The target is a DUF192 domain-containing protein from unclassified Flavobacteriaceae, possibly just one domain of it.

Target sequence: MKPHFLIFFYILLGMFFTRCGENKSSNVTQQEITFQKEGELSIINSTGEIVADFEIEIADTPYERQTGLMYRKVLQQNHAMLFVFEDSQLLNFYMKNTQIPLDLIFINDQMEIVSIYSDAQPFDQKGISSKFNSKYVLEINARESDRLAIASGMKIKFNRL

Starting binder: DEEEDLENDYHPSEAALLSMLLRAVMEEGDEQAKAILQQMLAEDPEARKVFEKVLKKYQEEQQ

Predicted complex (target, then binder):
């Protein structure tokens, strides 16, 4: 009984039988995962000046946090992803299935940047520690934190649309 | 044993990720989760094998 139920479920879904592993290059653009602006974020230095502004996607569900920017082809310079965790904790990130090189900015529950990992390499599965308890992570294009002079001790502010 | 053996709640197994994606698709109609799930299944034969088990468990829970 259970095997028949599984087969019927596949047929009812339909979505999985359209992908036999062929036409990989031709179908990527139609099923491309694209940026969806969900908010805005500013980085503010110790003198109260805004040093960077981003349009953000917000990853605040378990699957969104786990997938992040996986499979994305492009991240515009002024775009970022903000990960929101339920609690402040030590975090470990990796670049599995992530082809965009990134800077990872770890932020505590007081909205303060506590560490930055620059130039994370595509597809690197080695863990990247937040080093300090963090509630938020901001992912931006690699080397942008250096270019914009973003540093630990700075604050963030963000809004949801 | 490995350097990646750090404890945290955001690195679930591939089965857990596939289950989360499946639920987002089936229970919320989440189009972004659908696109991600399709991409995983298209590119990774091991994910396809794991997904059969994930799907079976989901169907059993719907009984």
């Amino acid at each position: 009984m259970k095997p028949h139920f599984l087969i019927f479920f596949y047929i009812l879904l339909g979505m999985f039988f359209t992908r036999c592993g062929e036409n990989k290059s031709s179908n990527v653009t139609q099923q491309e995962i694209t940026f969806q602006k969900e908010g805005e974020l500013s980085i503010i230095n110790s003198t109260g000046e805004i040093v960077a502004d981003f349009e953000i996607e917000i990853a605040d569900t378990p699957y969104e946090r786990q997938t992040g920017l996986m499979y994305r082809k492009v991240l515009q310079q002024n775009h970022a992803m903000l990960f929101v965790f339920e609690d402040s904790q030590l975090l470990n990130f990796y670049m599995k299935n992530t082809q965009i090189p990134l800077d990872l900015i770890f932020i505590n529950d007081q909205m303060e940047i506590v560490s930055i990992y620059s130039d994370a390499q595509p597809f690197d599965q080695k863990g990247i520690s937040s080093k300090f308890n963090s509630k938020y992570v901001l992912e931006i294009n690699a080397r942008e934190s250096d270019r914009l002079a973003i540093a630990s001790g700075m604050k963030i502010k963000f809004n949801r649309l | 044993d490995e350097e990646e053996d750090l404890e945290n709640d955001y690195h679930p197994s591939e089965a857990a990720l596939l289950s989360m994606l499946l639920r987002a698709v089936m229970e919320e109609g989440d189009e972004q989760a659908k696109a991600i799930l399709q991409q995983m299944l298209a590119e990774d034969p091991e994910a396809r094998k794991v997904f059969e088990k994930v799907l079976k468990k989901y169907q059993e829970e719907q009984q």

Every structure and outcome here is a computed prediction, with no laboratory measurement behind it.

The mutant p.Asp9Glu/p.Ala33Glu/p.Met40Leu probably impairs binding severely. It has no reliable pose. In the starting binder, Asp9 makes no lasting contact, while Ala33 and Met40 in helix 2 rest against target Tyr63 and Tyr71, respectively. A charged glutamate may fit poorly where a methyl group met a ring, but no swap is tested alone.

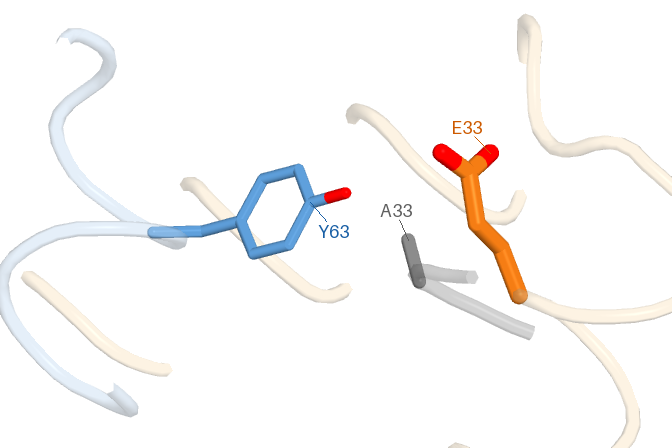
Binder p.Ala33Glu, overlaid on the earlier pose beside target Tyr63, with the old side chain gray, the new one orange and the target blue. These views use one predicted model apiece and draw its polar contacts as dashes; the text counts only contacts that most of the models share.

Here p.Met20Phe/p.Lys34Tyr lowers predicted binding. In helix 1, Phe20 keeps methionine's contacts with target Pro62 and Tyr63 and adds Gln66, while position 34 stays out of the interface. The binder shifts, and its Tyr10 stops packing against target Asn92. The rigid ring may gain one contact at another's expense.

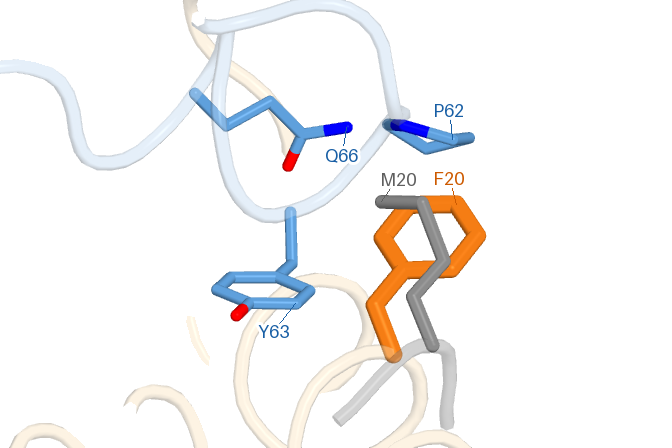
Binder p.Met20Phe with target Pro62, Tyr63 and Gln66.

The p.Leu21Val/p.Leu37Arg/p.Leu55Phe mutant, built from the current lead, is predicted to be much the weaker binder. No dependable complex emerges. Of the three leucines, only Leu21 steadily touches the target, at Tyr63. Valine may fall short of that ring, or a charge at 37 may disturb the binder's own helices.

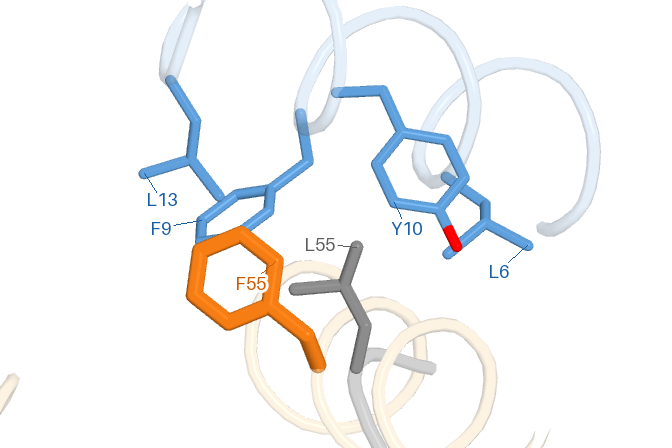
Binder p.Leu55Phe, overlaid on the earlier pose near target Leu6, Phe9, Tyr10 and Leu13.

With p.His11Phe/p.Met40Lys/p.Lys56Pro, the binder's modelled hold loosens greatly. Its placement becomes uncertain. His11, in the opening loop, had packed against target Asn92 and Tyr94 and hydrogen-bonded to the Asn92 backbone, which a phenylalanine side chain cannot do. The other swaps put a charge where Met40 met target Tyr71 and a helix-breaking proline in helix 3, so all three are suspects.

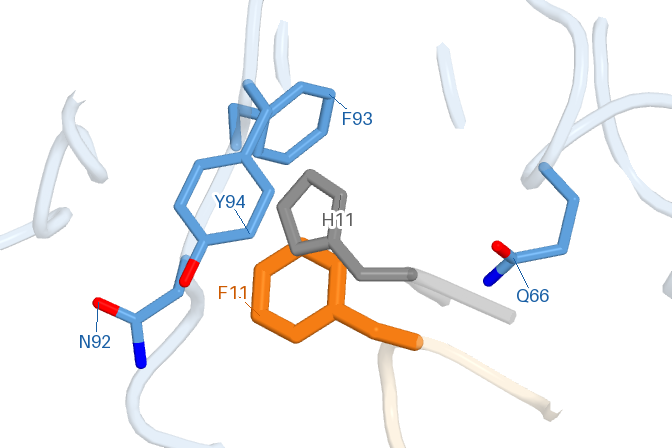
Binder p.His11Phe with target Gln66, Asn92, Phe93 and Tyr94.

For p.Gln32Trp/p.Leu55Met/p.Gln59Tyr, the prediction is a large impairment. The mutant finds no convincing pose. Binder Gln32 only grazed target Glu57, Tyr63 and Arg72, Gln59 grazed target Phe5, and Leu55 had no stable partner. Tryptophan may suit the charged surroundings of position 32 poorly, though such faint contacts explain little.

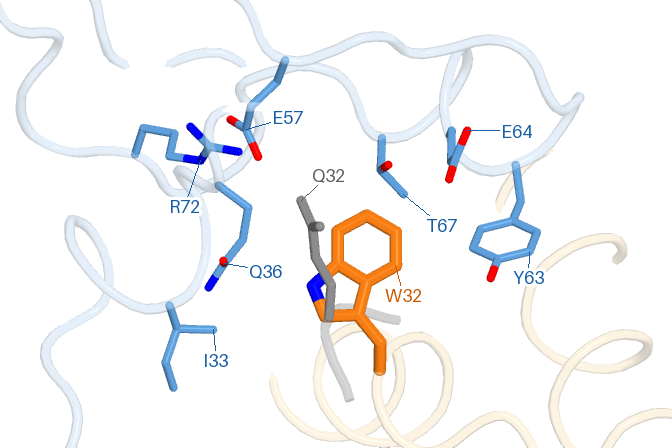
Binder p.Gln32Trp with target residues including Glu57, Tyr63 and Arg72.

The p.Glu4Asp/p.Asp9Asn/p.Leu21Ile mutant is expected to keep about the affinity of the current lead. Position 4 remains unengaged, and Asn9 just brushes target Gln89. As the pose shifts, position 21 trades target Tyr63 for Thr67, binder Ile36 trades Tyr63 for Tyr71, and binder Leu17 loses Thr67. These conservative swaps seem only to redistribute the packing, and the starting binder remains the current lead.

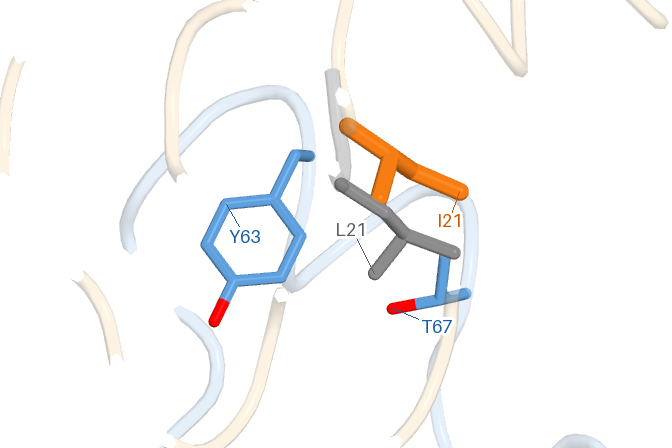
Binder p.Leu21Ile with target Tyr63 and Thr67.

The pair p.Asp30Asn/p.Ala42Met probably impairs binding sharply. No trustworthy pose results. Asp30, in the loop between helices 1 and 2, had both touched and hydrogen-bonded to target Tyr63, whereas Ala42 had no regular contact. Neutral asparagine is a weaker acceptor for a tyrosine hydroxyl, though the added bulk at 42 could also be responsible.

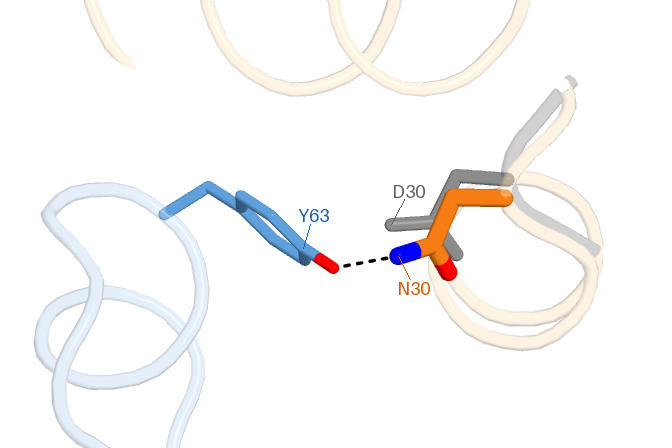
Binder p.Asp30Asn with target Tyr63.

Here p.Tyr10Gln/p.Gln32Arg raises predicted binding. Binder Tyr10 had packed against target Phe85, Leu91 and Asn92 and bonded to the Asn92 backbone. Gln10 keeps that bond and the Leu91 contact, adds a bond to the Leu90 backbone, and bonds through its own backbone to target Gln66. Arg32 replaces glutamine's glancing contacts with salt bridges to target Glu38 and Glu64. The pose shifts, bringing binder Phe51 against target Phe9. Both swaps plausibly improve the polar pairing, and both are carried forward in the current lead.

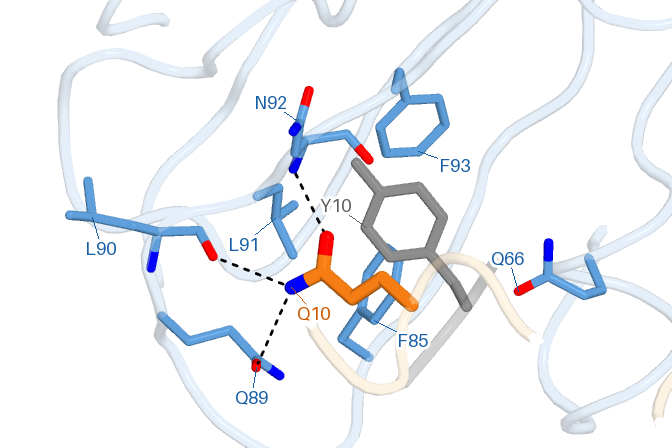
Binder p.Tyr10Gln with target residues including Gln66, Leu90, Leu91 and Asn92.

Built from the current lead, p.Gln10Tyr/p.Leu17Tyr/p.Leu55Met is predicted to be by far the weaker binder. The pose moves, and the restored Tyr10 merely skims target Gln66, losing glutamine's hydrogen bonds. Binder Tyr17 extends leucine's contact with target Thr67 to Tyr63 and Gln66 and adds a bond to Thr67. Met55 loses the packing that Leu55 has acquired against target Phe5, Leu6 and Phe9. Since Tyr10 bonded to Asn92 in the starting binder, its detachment may reflect the shifted pose more than the ring itself.

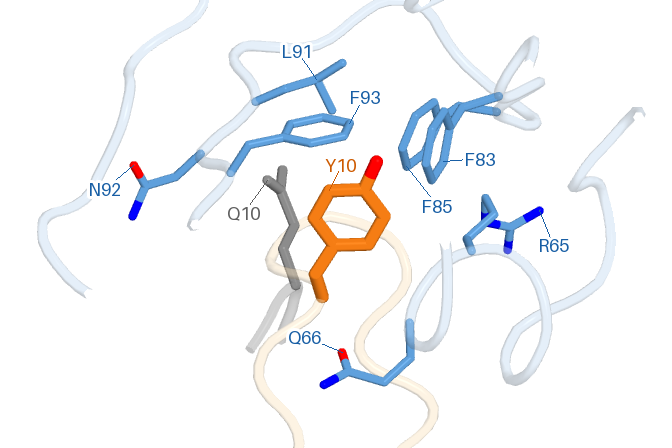
Binder p.Gln10Tyr with target residues including Gln66, Leu91 and Asn92.

With p.Met26Glu/p.Leu55Asn, the modelled hold is essentially unchanged. Binder Met26 had touched target Phe9, and Leu55 had touched Phe5, Leu6 and Phe9. Neither polar replacement engages this greasy patch, and binder Phe51 leaves it too. In the shifted pose, binder Arg32 packs against target Glu64 and binder Glu43 forms a salt bridge with target Lys73, perhaps compensating. The swaps are not kept.

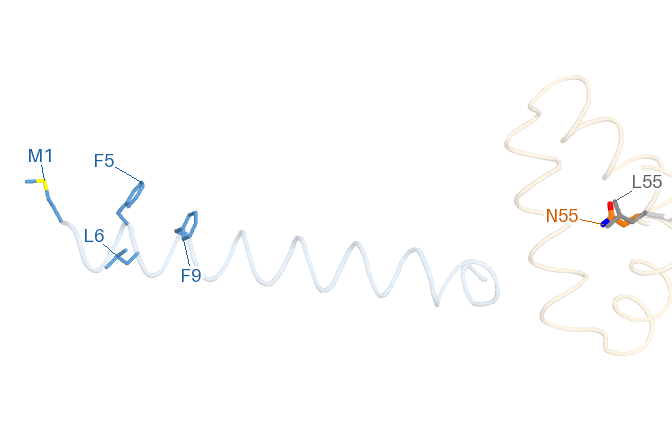
Binder p.Leu55Asn with target Met1, Phe5, Leu6 and Phe9.

For p.Pro12Ser/p.Gln59Asn, the prediction is a probable wash. Ser12 gives up proline's contact with target Gln66, while Asn59 still meets target Phe5. The binder moves, its Leu17 gaining target Tyr63 as Gln10 loses Leu90 and Leu91 and His11 loses its bond to the Asn92 backbone. The contacts do not explain why these losses cost so little, and the current lead stays.

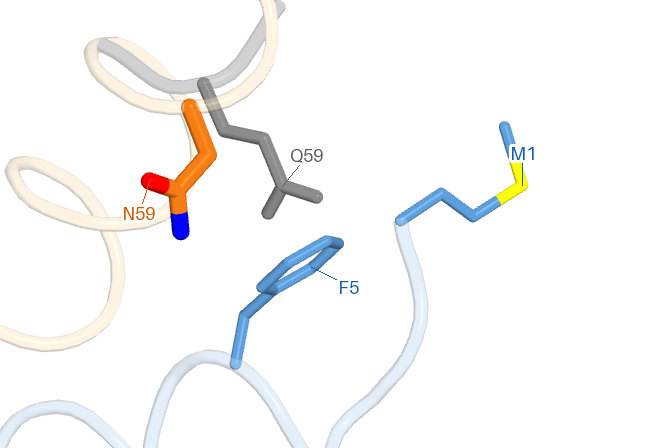
Binder p.Gln59Asn with target Met1 and Phe5.

The p.Glu52Trp/p.Gln59Leu mutant should, by prediction, roughly match the affinity of the current lead. In helix 3, Trp52 meets target Phe9 where glutamate met Leu6, and Leu59 retains target Phe5. With a shift in pose, binder Gln10 gains packing against target Asn92, and His11 bonds to that residue's side chain instead of its backbone. Extra hydrophobic surface on this helix appears to bring little, and neither swap is retained.

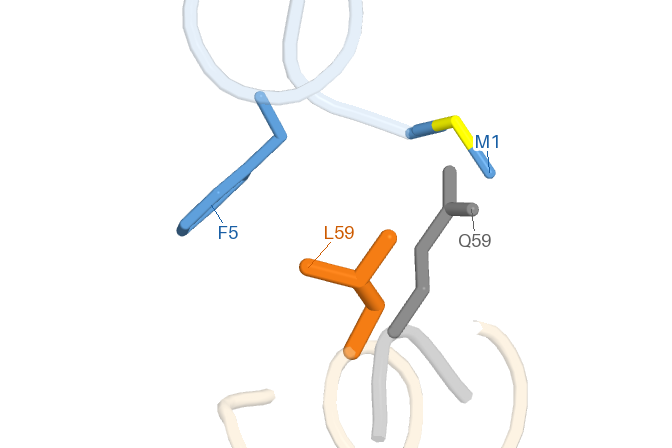
Binder p.Gln59Leu with target Met1 and Phe5.

The mutant p.Met20Lys/p.Ile36Ala/p.Ala42Tyr probably impairs binding heavily. It cannot be placed with confidence. Binder Met20 had covered target Pro62 and Tyr63, Ile36 had covered Ile33, Tyr63 and Thr67, and Ala42 had come to touch Val28. A charge at 20, a cavity at 36 or crowding at 42 could each spoil the fit.

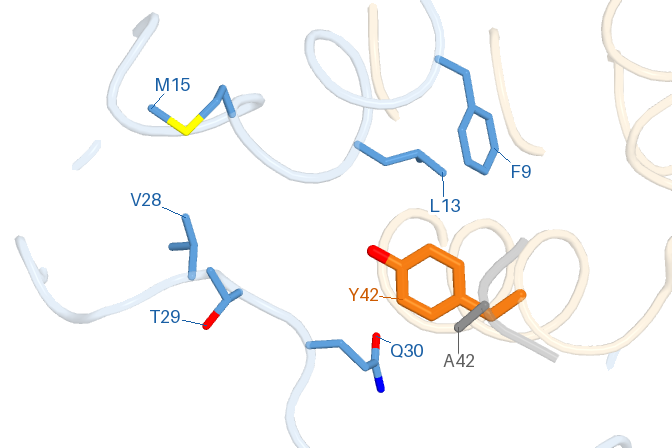
Binder p.Ala42Tyr with target residues including Val28, Thr29 and Gln30.

Here p.Met26Leu/p.Asp30Glu/p.Met40Leu lowers predicted binding steeply. No credible pose remains to replace the contacts of binder Met26 with target Phe9, Asp30 with Tyr63, and Met40 with Tyr71. Glutamate keeps the charge at 30, but its extra length may misplace the hydrogen bond. Leu40 also appeared in an earlier large loss, so the blame is unresolved.

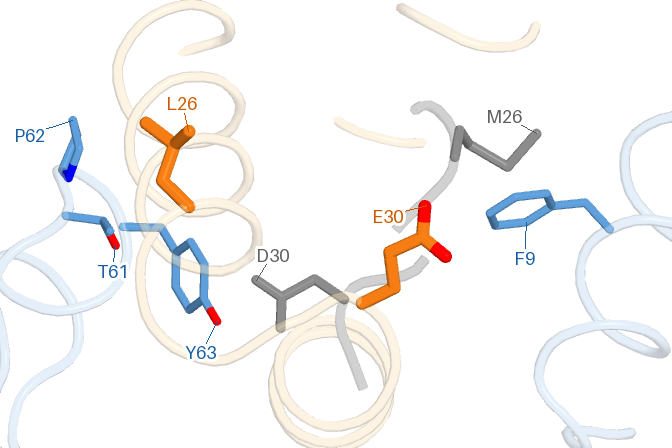
Binder p.Asp30Glu/p.Met26Leu, overlaid on the earlier pose with target Phe9, Thr61, Pro62 and Tyr63.

The p.Ala35Gln/p.Met40Ala mutant, built from the current lead, is predicted to be the stronger binder. Gln35 packs against target Ile33, which alanine scarcely reached, and Ala40 still touches target Tyr71. Binder Glu14 and Glu43 gain salt bridges to target Lys96 and Lys73, and binder Leu21 gains Thr67, although His11 loses target Phe93. A longer side chain at 35 and a smaller one at 40 may seat helix 2 more snugly. Both swaps join the current lead.

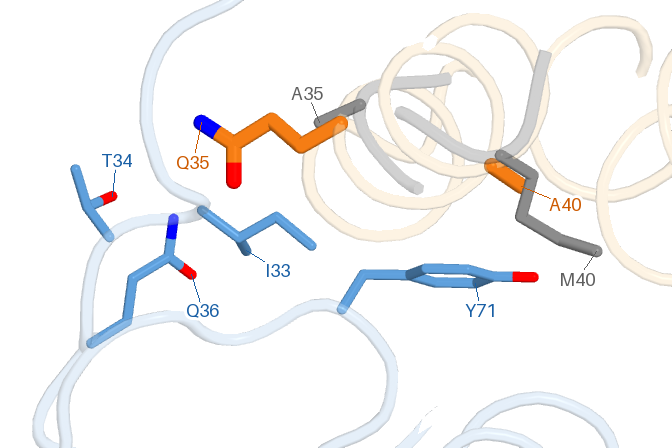
Binder p.Ala35Gln/p.Met40Ala with target Ile33, Thr34, Gln36 and Tyr71.

With p.Pro12Leu/p.Ile36Val/p.Gln39His, the modelled hold tightens. Leu12 keeps proline's contact with target Gln66 and adds a backbone hydrogen bond to it, perhaps using the amide hydrogen that proline lacks. Val36 retains only target Thr67, giving up Ile33, Tyr63 and Tyr71. His39 preserves glutamine's packing against target Ile33 and Tyr71 and also bonds to the Gln31 backbone.

As the pose shifts, binder Leu17 gains target Gln66, Leu21 loses Thr67, Glu43 exchanges its Lys73 salt bridge for packing against Tyr71, and Asp44 moves its hydrogen bond from Tyr71 to Asn97. The new bonds may outweigh the lost packing, and all three swaps are kept.

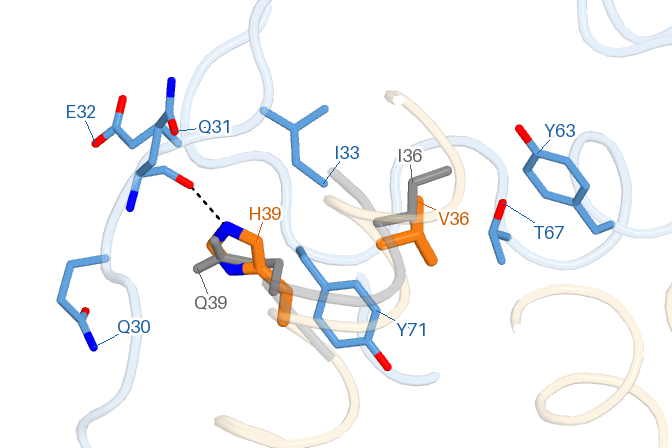
Binder p.Gln39His/p.Ile36Val with target residues including Gln31, Ile33, Thr67 and Tyr71.

This last mutant is the best overall, with a confidently modelled interface and far better predicted binding than the start. It carries p.Tyr10Gln/p.Pro12Leu/p.Gln32Arg/p.Ala35Gln/p.Ile36Val/p.Gln39His/p.Met40Ala.

Final binder: DEEEDLENDQHLSEAALLSMLLRAVMEEGDERAKQVLQHALAEDPEARKVFEKVLKKYQEEQQ

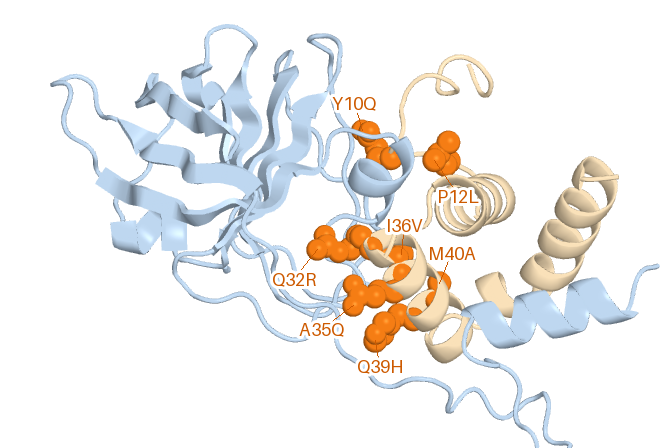
The final complex, with the target pale blue, the binder pale orange and side chains that differ from the start as orange spheres.

The predictions favor a binder that surrounds target Tyr63 with nonpolar side chains at 17, 20, 21, 24 and 33 and offers it a hydrogen bond from Asp30. In the opening loop, they favor Gln10 bonding to the target's Asn92 backbone, His11 against Tyr94, and a residue at 12 whose backbone can bond to Gln66. Along helix 2, they favor Gln35 and His39 against target Ile33, a compact Val36 at Thr67, and a small Ala40 at Tyr71. Arg32 suits the target's nearby glutamates, pairing finally with Glu57 despite the proximity of Arg72, while binder Glu14 and Glu46 pair with target Lys96. Packing around target Phe5 and Phe9 appears more negotiable.

The predictions disfavor mutants that bring new charges or large rings to the Tyr63 face, alter Asp30, enlarge Ala42, or put leucine or lysine at 40. Because every swap was made alongside others, these preferences remain inferences from combinations.